# Side-chain preferences at a binder interface on the chi subunit of DNA polymerase III

The surface covered by the binder combined helical segments with loops, and presented aromatic side chains, charged groups and exposed backbone. It belonged to the chi subunit of DNA polymerase III from Oceanospirillales, and a 90-residue minibinder lay against it, mainly through a β-sheet. All structures and binding effects described here were predicted by computation, not observed in experiments.

Target sequence: MTRIDFHILSCTGFNEAAHYVCRLTEKAWAAGHSVLIYCDEDWLQGLDEHLWSFRPDAFVPHHPLSDGETRVNLTCSEDCGGHHDVLISLAHQQPPHFSRFNRLIEVVFEAPELKAAKRAHYRFYQERGYPLQNQRV

Starting binder sequence: GSPNVKLSPKEEKVVEKALEITRKVIGEDYPVEHQAGPDGIVKFGVEPLDPEKHKPISFAITIDENNPEKNEISLKEIEKELEKKRKQLQ

Folding the sequences together gives this model.
Amino acid sequence: MTRIDFHILSCTGFNEAAHYVCRLTEKAWAAGHSVLIYCDEDWLQGLDEHLWSFRPDAFVPHHPLSDGETRVNLTCSEDCGGHHDVLISLAHQQPPHFSRFNRLIEVVFEAPELKAAKRAHYRFYQERGYPLQNQRV
Amino acid sequence: GSPNVKLSPKEEKVVEKALEITRKVIGEDYPVEHQAGPDGIVKFGVEPLDPEKHKPISFAITIDENNPEKNEISLKEIEKELEKKRKQLQ
Repeated sequence: MTRIDFHILSCTGFNEAAHYVCRLTEKAWAAGHSVLIYCDEDWLQGLDEHLWSFRPDAFVPHHPLSDGETRVNLTCSEDCGGHHDVLISLAHQQPPHFSRFNRLIEVVFEAPELKAAKRAHYRFYQERGYPLQNQRV
Repeated sequence: GSPNVKLSPKEEKVVEKALEITRKVIGEDYPVEHQAGPDGIVKFGVEPLDPEKHKPISFAITIDENNPEKNEISLKEIEKELEKKRKQLQ
């Protein structure tokens, strides 16, 4: 059953949240995991750029999923490719097909519409009995 | 992820030399990946044999295909960096 964690950030903007997603992705990748990052369409290019540049010597090889499947991919669509390990969601929409993953990390920052969306995601998972944890980061 | 950046033949030769240095310093059994990005930057990652015990290492080179002397200096710096970092893999 998918393990679900909500990571609650104190920042108010995308750039700080994107940096957090990069660090989280690097940790998962370094531990040998595959990672799919699900995000709003408007945020995909910014996340892609942040993954390249968040630290000068960081190596997290990645592509948008539309450019080809690799161990770390980004998507704003319902296509998950062959990913089934770690799903990171920085998105207003609940990630479709999340239940095929070993772990889902829902990332929340201080933006009213995103917080409202993430509260709805939380209730959905809670009502279905998924293992849930919250942490402020 | 920048877009998939294609390396020129001259840039590929510098990458091949970086891979040879990596094999020499680290050993041939370690998986090595690389990805090219903007501004002539190529990043490399070396995976541990047991990721439960050890962490990967990474390094980068900025390749100037019009300045082979600068590229050779960068390759020597990579060798020193790898010697310092290899304990992280092993």

Each variant was made from, and compared with, the best design up to that point, termed the incumbent.

## The sheet face over target W52 and F59

Replacing P with L at position 38, in the binder's first strand, was predicted to be deleterious. The proline had rested against target W52, whereas leucine found no lasting partner. Binder D39 gained a hydrogen bond to W52, but this apparently did not make up for losing the fit of the compact proline ring.

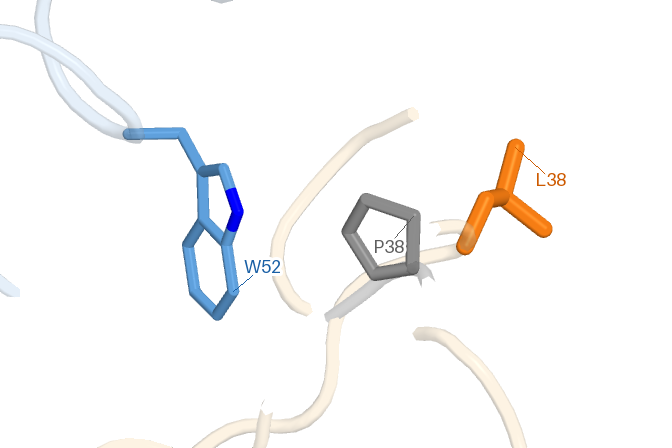
P to L at position 38 beside target W52, with the old side chain gray, the new one orange and target residues blue. Dashes in these pictures mark polar contacts in a single prediction; the discussion ignores those that don't recur across predictions.

With I to Y at position 41 (strand 2) and S to H at position 58 (strand 3), the modelled interface deteriorated. Tyrosine preserved the contact with target W52 and added a hydrogen bond to the target's P56 backbone. Histidine still met target F59 but lacked serine's bond to the D57 backbone. Binder E47 also lost its salt bridge to target R71, and binder P56 left target W29 and A30. Neither replacement could be blamed individually.

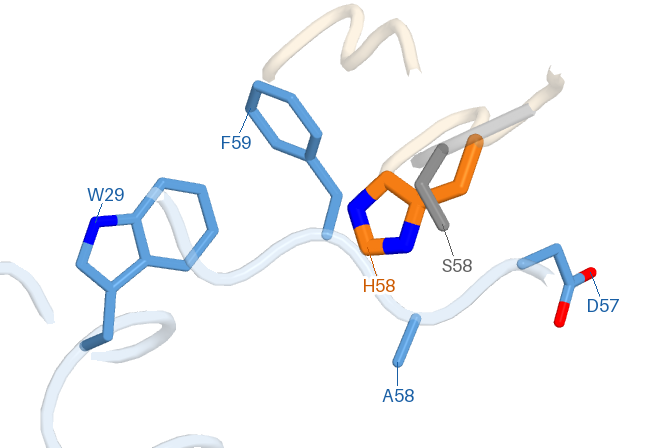
S to H at position 58, with target W29, D57, A58 and F59.

Changing E to S at position 33, in strand 1, was predicted to be beneficial, and this variant became the incumbent. Both side chains lay against target F59, and the only new contact joined binder P51 to target A31. The contacts offered little explanation for the gain.

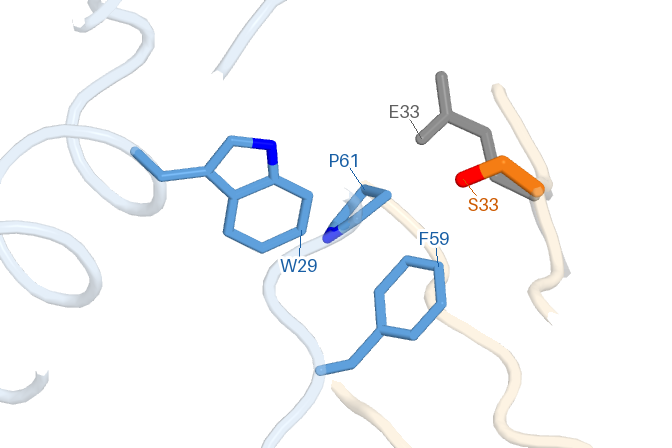
E to S at position 33, with target W29, F59 and P61.

The replacement of S with D at position 58 was predicted to be neutral and was not retained. Aspartate gave up the hydrogen bond to the target's D57 backbone, formed a salt bridge with R55, and both touched F59 and bonded to its backbone. However, it approached the like-charged target E26, while binder E47 and P56 lost contact with target W29. Gains and losses probably cancelled.

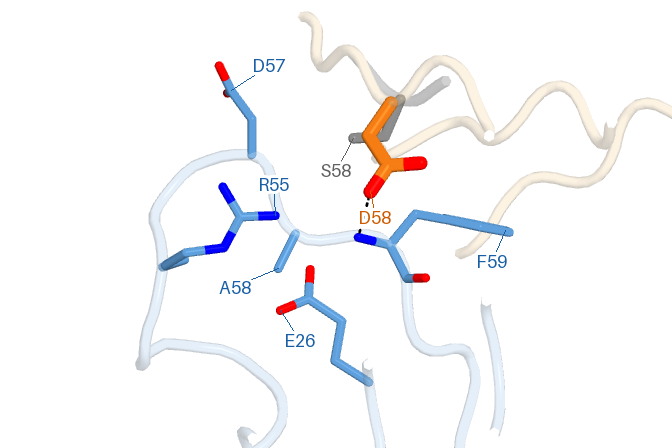
S to D at position 58, with target E26, R55, D57 and F59.

## Strands 2 and 3 against the target loop

Substituting K with L at position 43, in strand 2, was predicted to weaken binding severely. Lysine had lain against target W52 and F59 while donating hydrogen bonds to the backbone of target W52, P56 and A58. With leucine, which has no side-chain donor, the binder could not be placed reliably.

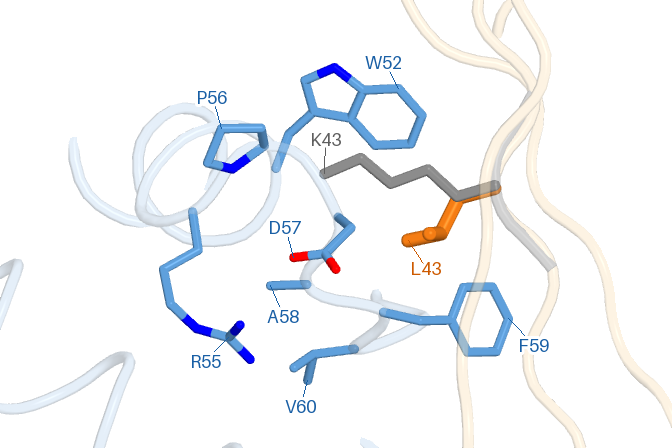
K to L at position 43, overlaid on the earlier pose, with target W52, P56, A58 and F59.

A variant combining K to Q at position 43 with E to R at loop position 47 was expected to be a far weaker binder. No dependable arrangement of the complex emerged. Glutamine can donate hydrogen bonds but is shorter than lysine and uncharged, and arginine put a positive charge where glutamate had paired with target R71. Either could have contributed.

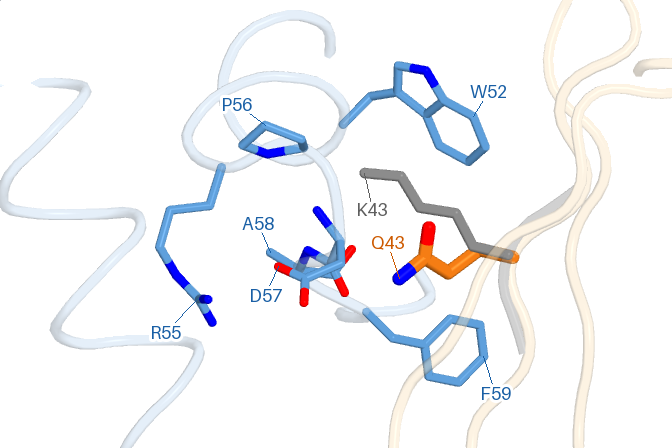
K to Q at position 43, overlaid on the earlier pose, with target W52, P56, A58 and F59.

For K to W at position 43, predicted affinity was much lower, and the binding mode was again uncertain. A rigid indole presumably could not mimic a slender chain that passes between aromatic rings and presents an ammonium group to backbone carbonyls.

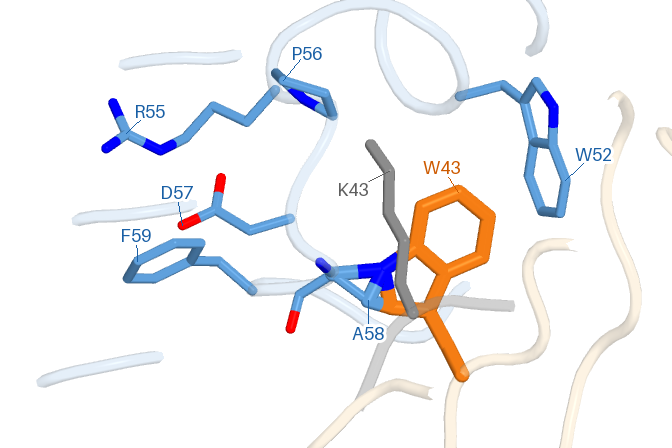
K to W at position 43, with target W52, P56, A58 and F59.

Exchanging S for F at position 58 was predicted to weaken binding. The ring reached target W29 and A58 but could not reproduce serine's hydrogen bond to the D57 backbone. Although binder Q35 gained contact with target F59, binder S33 lost it, binder K43 lost its bond to the target's P56 backbone, and binder P56 left target A30. The added bulk may have displaced neighbouring interactions.

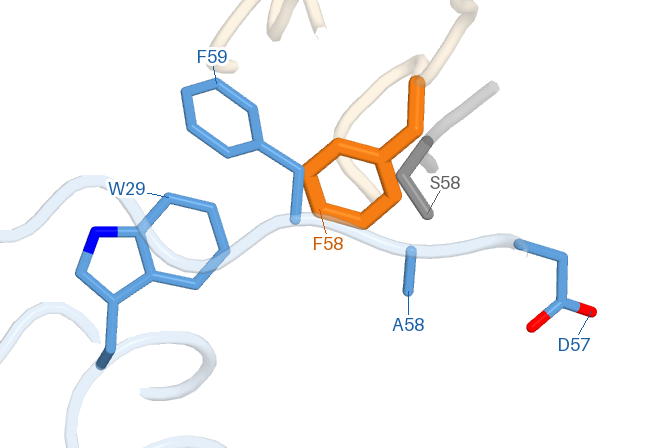
S to F at position 58, with target W29, D57, A58 and F59.

## Strand 1 and its neighbours near target D48 and H62

The modelled interface improved with Q to R at position 35, in strand 1, and the replacement was carried forward. Glutamine had touched target W52 and bonded to the H62 backbone. Arginine kept these interactions and added a salt bridge to target D48, a hydrogen bond to the H62 side chain, contact with F59 and a bond from its own backbone to W52. Its reach and charge seemed to suit this acidic and aromatic patch. Nearby, binder S33 shifted from target F59 to P61, and binder K43 lost its bond to the target's P56 backbone.

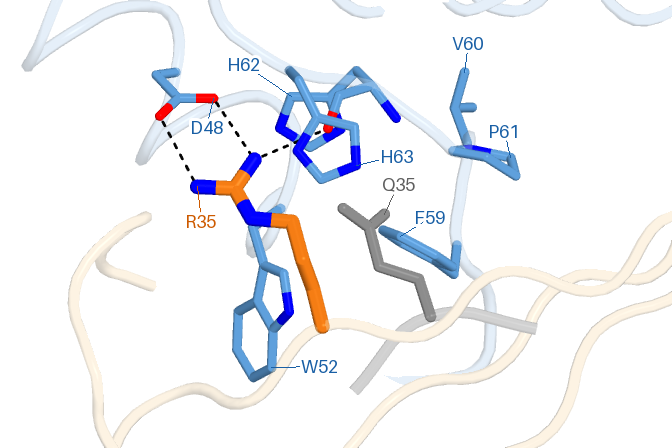
Q to R at position 35, with target D48, W52, F59 and H62.

Replacing N with I at position 4, in the N-terminal loop, was predicted to strengthen binding, giving a new incumbent. Asparagine had bonded to target H63 in the starting design but by now had no persistent partner. Isoleucine settled against target W52, probably burying more of its hydrophobic ring.

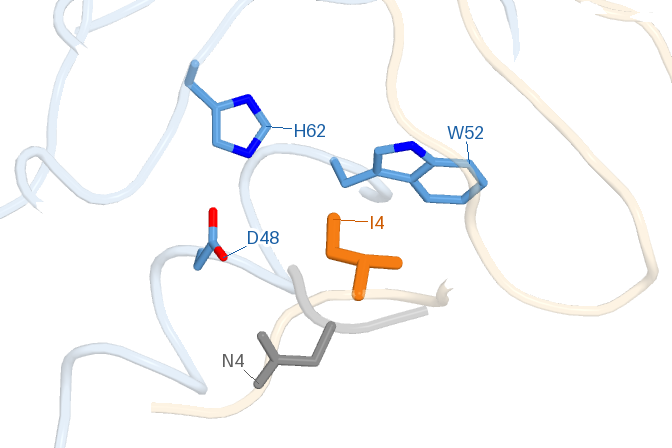
N to I at position 4, with the old binder overlaid on the new pose, beside target D48, W52 and H62.

The reversion of R to Q at position 35 was predicted to be deleterious. Glutamine touched target W52 and held the H62 backbone, but the D48 salt bridge and the bond to the H62 side chain disappeared. Binder I4 also left W52, suggesting that its placement depended on the arginine. A restored bond from binder S58 to the target's D57 backbone did not compensate.

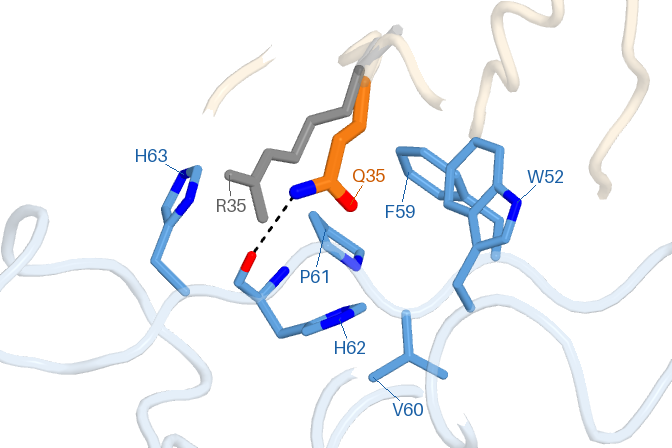
R to Q at position 35, with the old binder overlaid on the new pose, beside target W52, F59, H62 and H63.

With R to H at position 35, the modelled interface deteriorated sharply. Histidine lay against target W52 and H62 but made none of arginine's polar interactions, plausibly because it is shorter and mostly uncharged. Binder I4 again lost W52, and binder E47 lost a hydrogen bond to target W29.

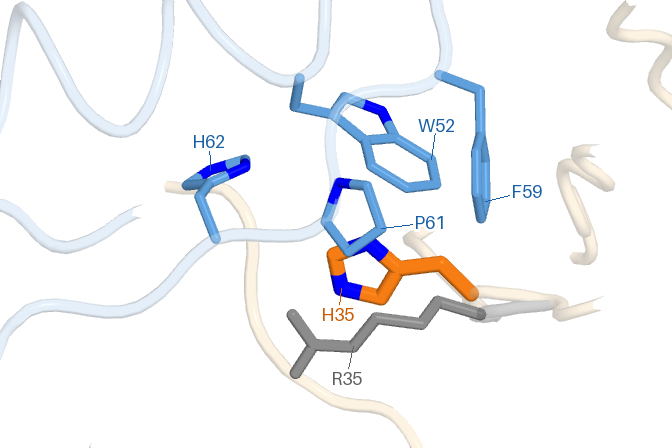
R to H at position 35, with the old binder overlaid on the new pose, beside target W52, F59 and H62.

Pairing R to K at position 35 with P to R at loop position 56 was predicted to weaken binding greatly, and the binder had no reliable placement. Lysine preserved the charge but lacked the guanidinium group that had linked target D48 and H62. The other replacement removed a proline resting on target W29. Their effects could not be separated.

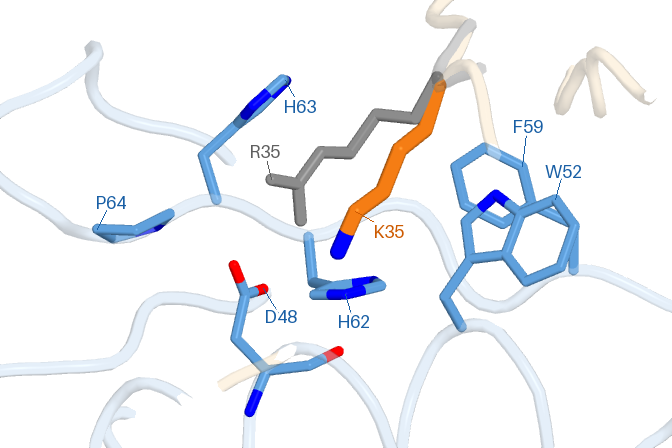
R to K at position 35, overlaid on the earlier pose, with target D48, W52, H62 and H63.

Predicted affinity was far lower for K to R at position 43 combined with F to R at position 44, both in strand 2. The complex could not be modelled with confidence. Lysine had been bonding to the backbone of target W52, R55 and A58, where a broader guanidinium might not fit. Binder F44 had only grazed target F59, but a charge there might have disturbed the binder's own fold, so the cause remained unresolved.

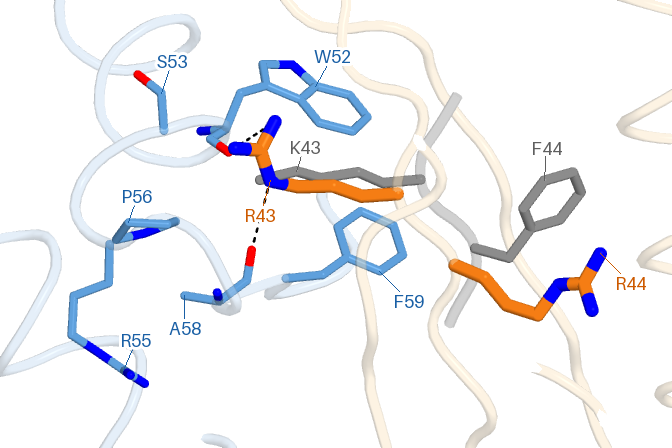
K to R at position 43 and F to R at position 44, with target W52, R55, A58 and F59.

## The margins of the sheet

Returning S to E at position 33 was predicted to be beneficial and was adopted. Glutamate kept serine's contact with target P61, extended to T70 and formed a hydrogen bond with H63, while binder P51 met target R71. The opposite replacement had been favoured earlier, when this position faced target F59. Its preference therefore seemed to depend on context, perhaps on the shift that accompanied binder R35.

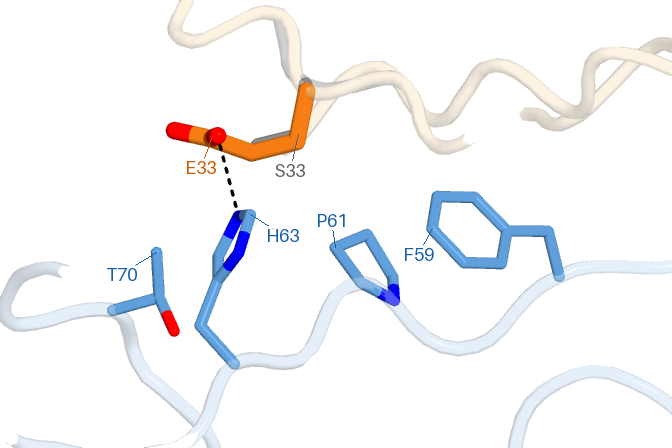
S to E at position 33, with target F59, P61, H63 and T70.

The variant carrying S to T at position 58 and A to V at position 60, both in strand 3, was expected to be a stronger binder and became the incumbent. Threonine lay against target F59 as serine had, and valine just brushed target D57, where alanine had made no lasting contact. Farther away, binder S2 gained a hydrogen bond to target D67. Both new residues are β-branched and may have stabilised the strand, but neither was tested alone.

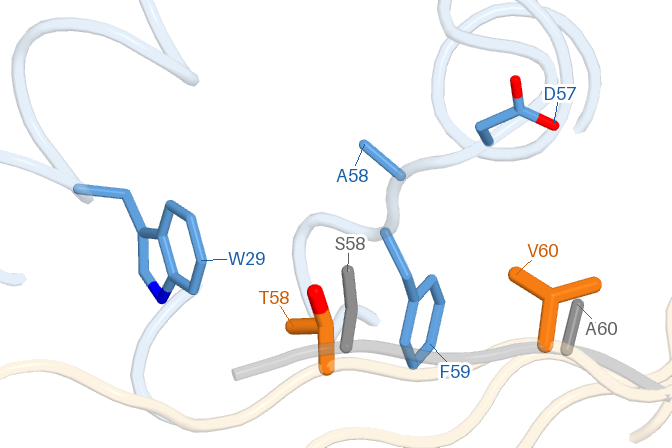
S to T at position 58 and A to V at position 60, with target W29, D57, A58 and F59.

## The interface as a whole

This last variant was the best overall, with a confidently modelled interface and a predicted affinity far above that of the starting design. It differed from the start by N to I at position 4, Q to R at position 35, S to T at position 58 and A to V at position 60.

Final binder sequence: GSPIVKLSPKEEKVVEKALEITRKVIGEDYPVEHRAGPDGIVKFGVEPLDPEKHKPITFVITIDENNPEKNEISLKEIEKELEKKRKQLQ

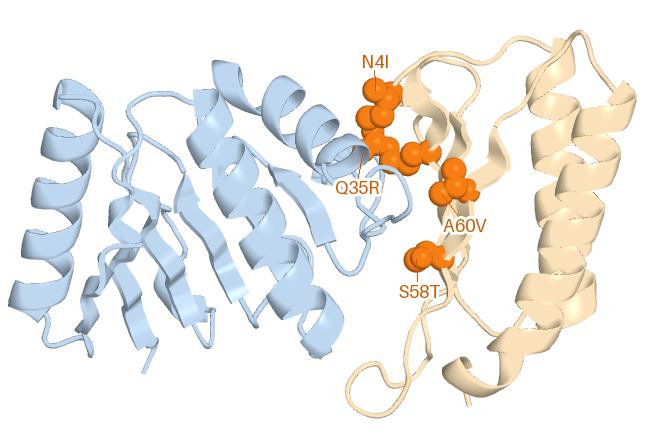
The final complex, with the target pale blue, the binder pale orange and side chains that differ from the start as orange spheres.

The predictions favoured an interface carried by long, positively charged binder residues lying against target W52 and F59: lysine at position 43, bonding to the target backbone, and arginine at position 35, linking target D48 and H62. Every variant that replaced either was predicted to bind more weakly, although the charge-preserving replacements were tested only alongside other changes.

Around this centre, the models favoured compact nonpolar groups on target W52, supplied by binder I4, P38 and I41. Position 58 suited a small polar residue, with threonine accompanied by V60, and glutamate was preferred at position 33 once R35 and I4 were present. Binder E47 and P56 remained against target W29, with E47 also paired to target R71, though neither was varied alone. The predictions argued against leucine at position 38, a bulky ring at position 58 and, above all, giving up the polar interactions of binder R35 or K43.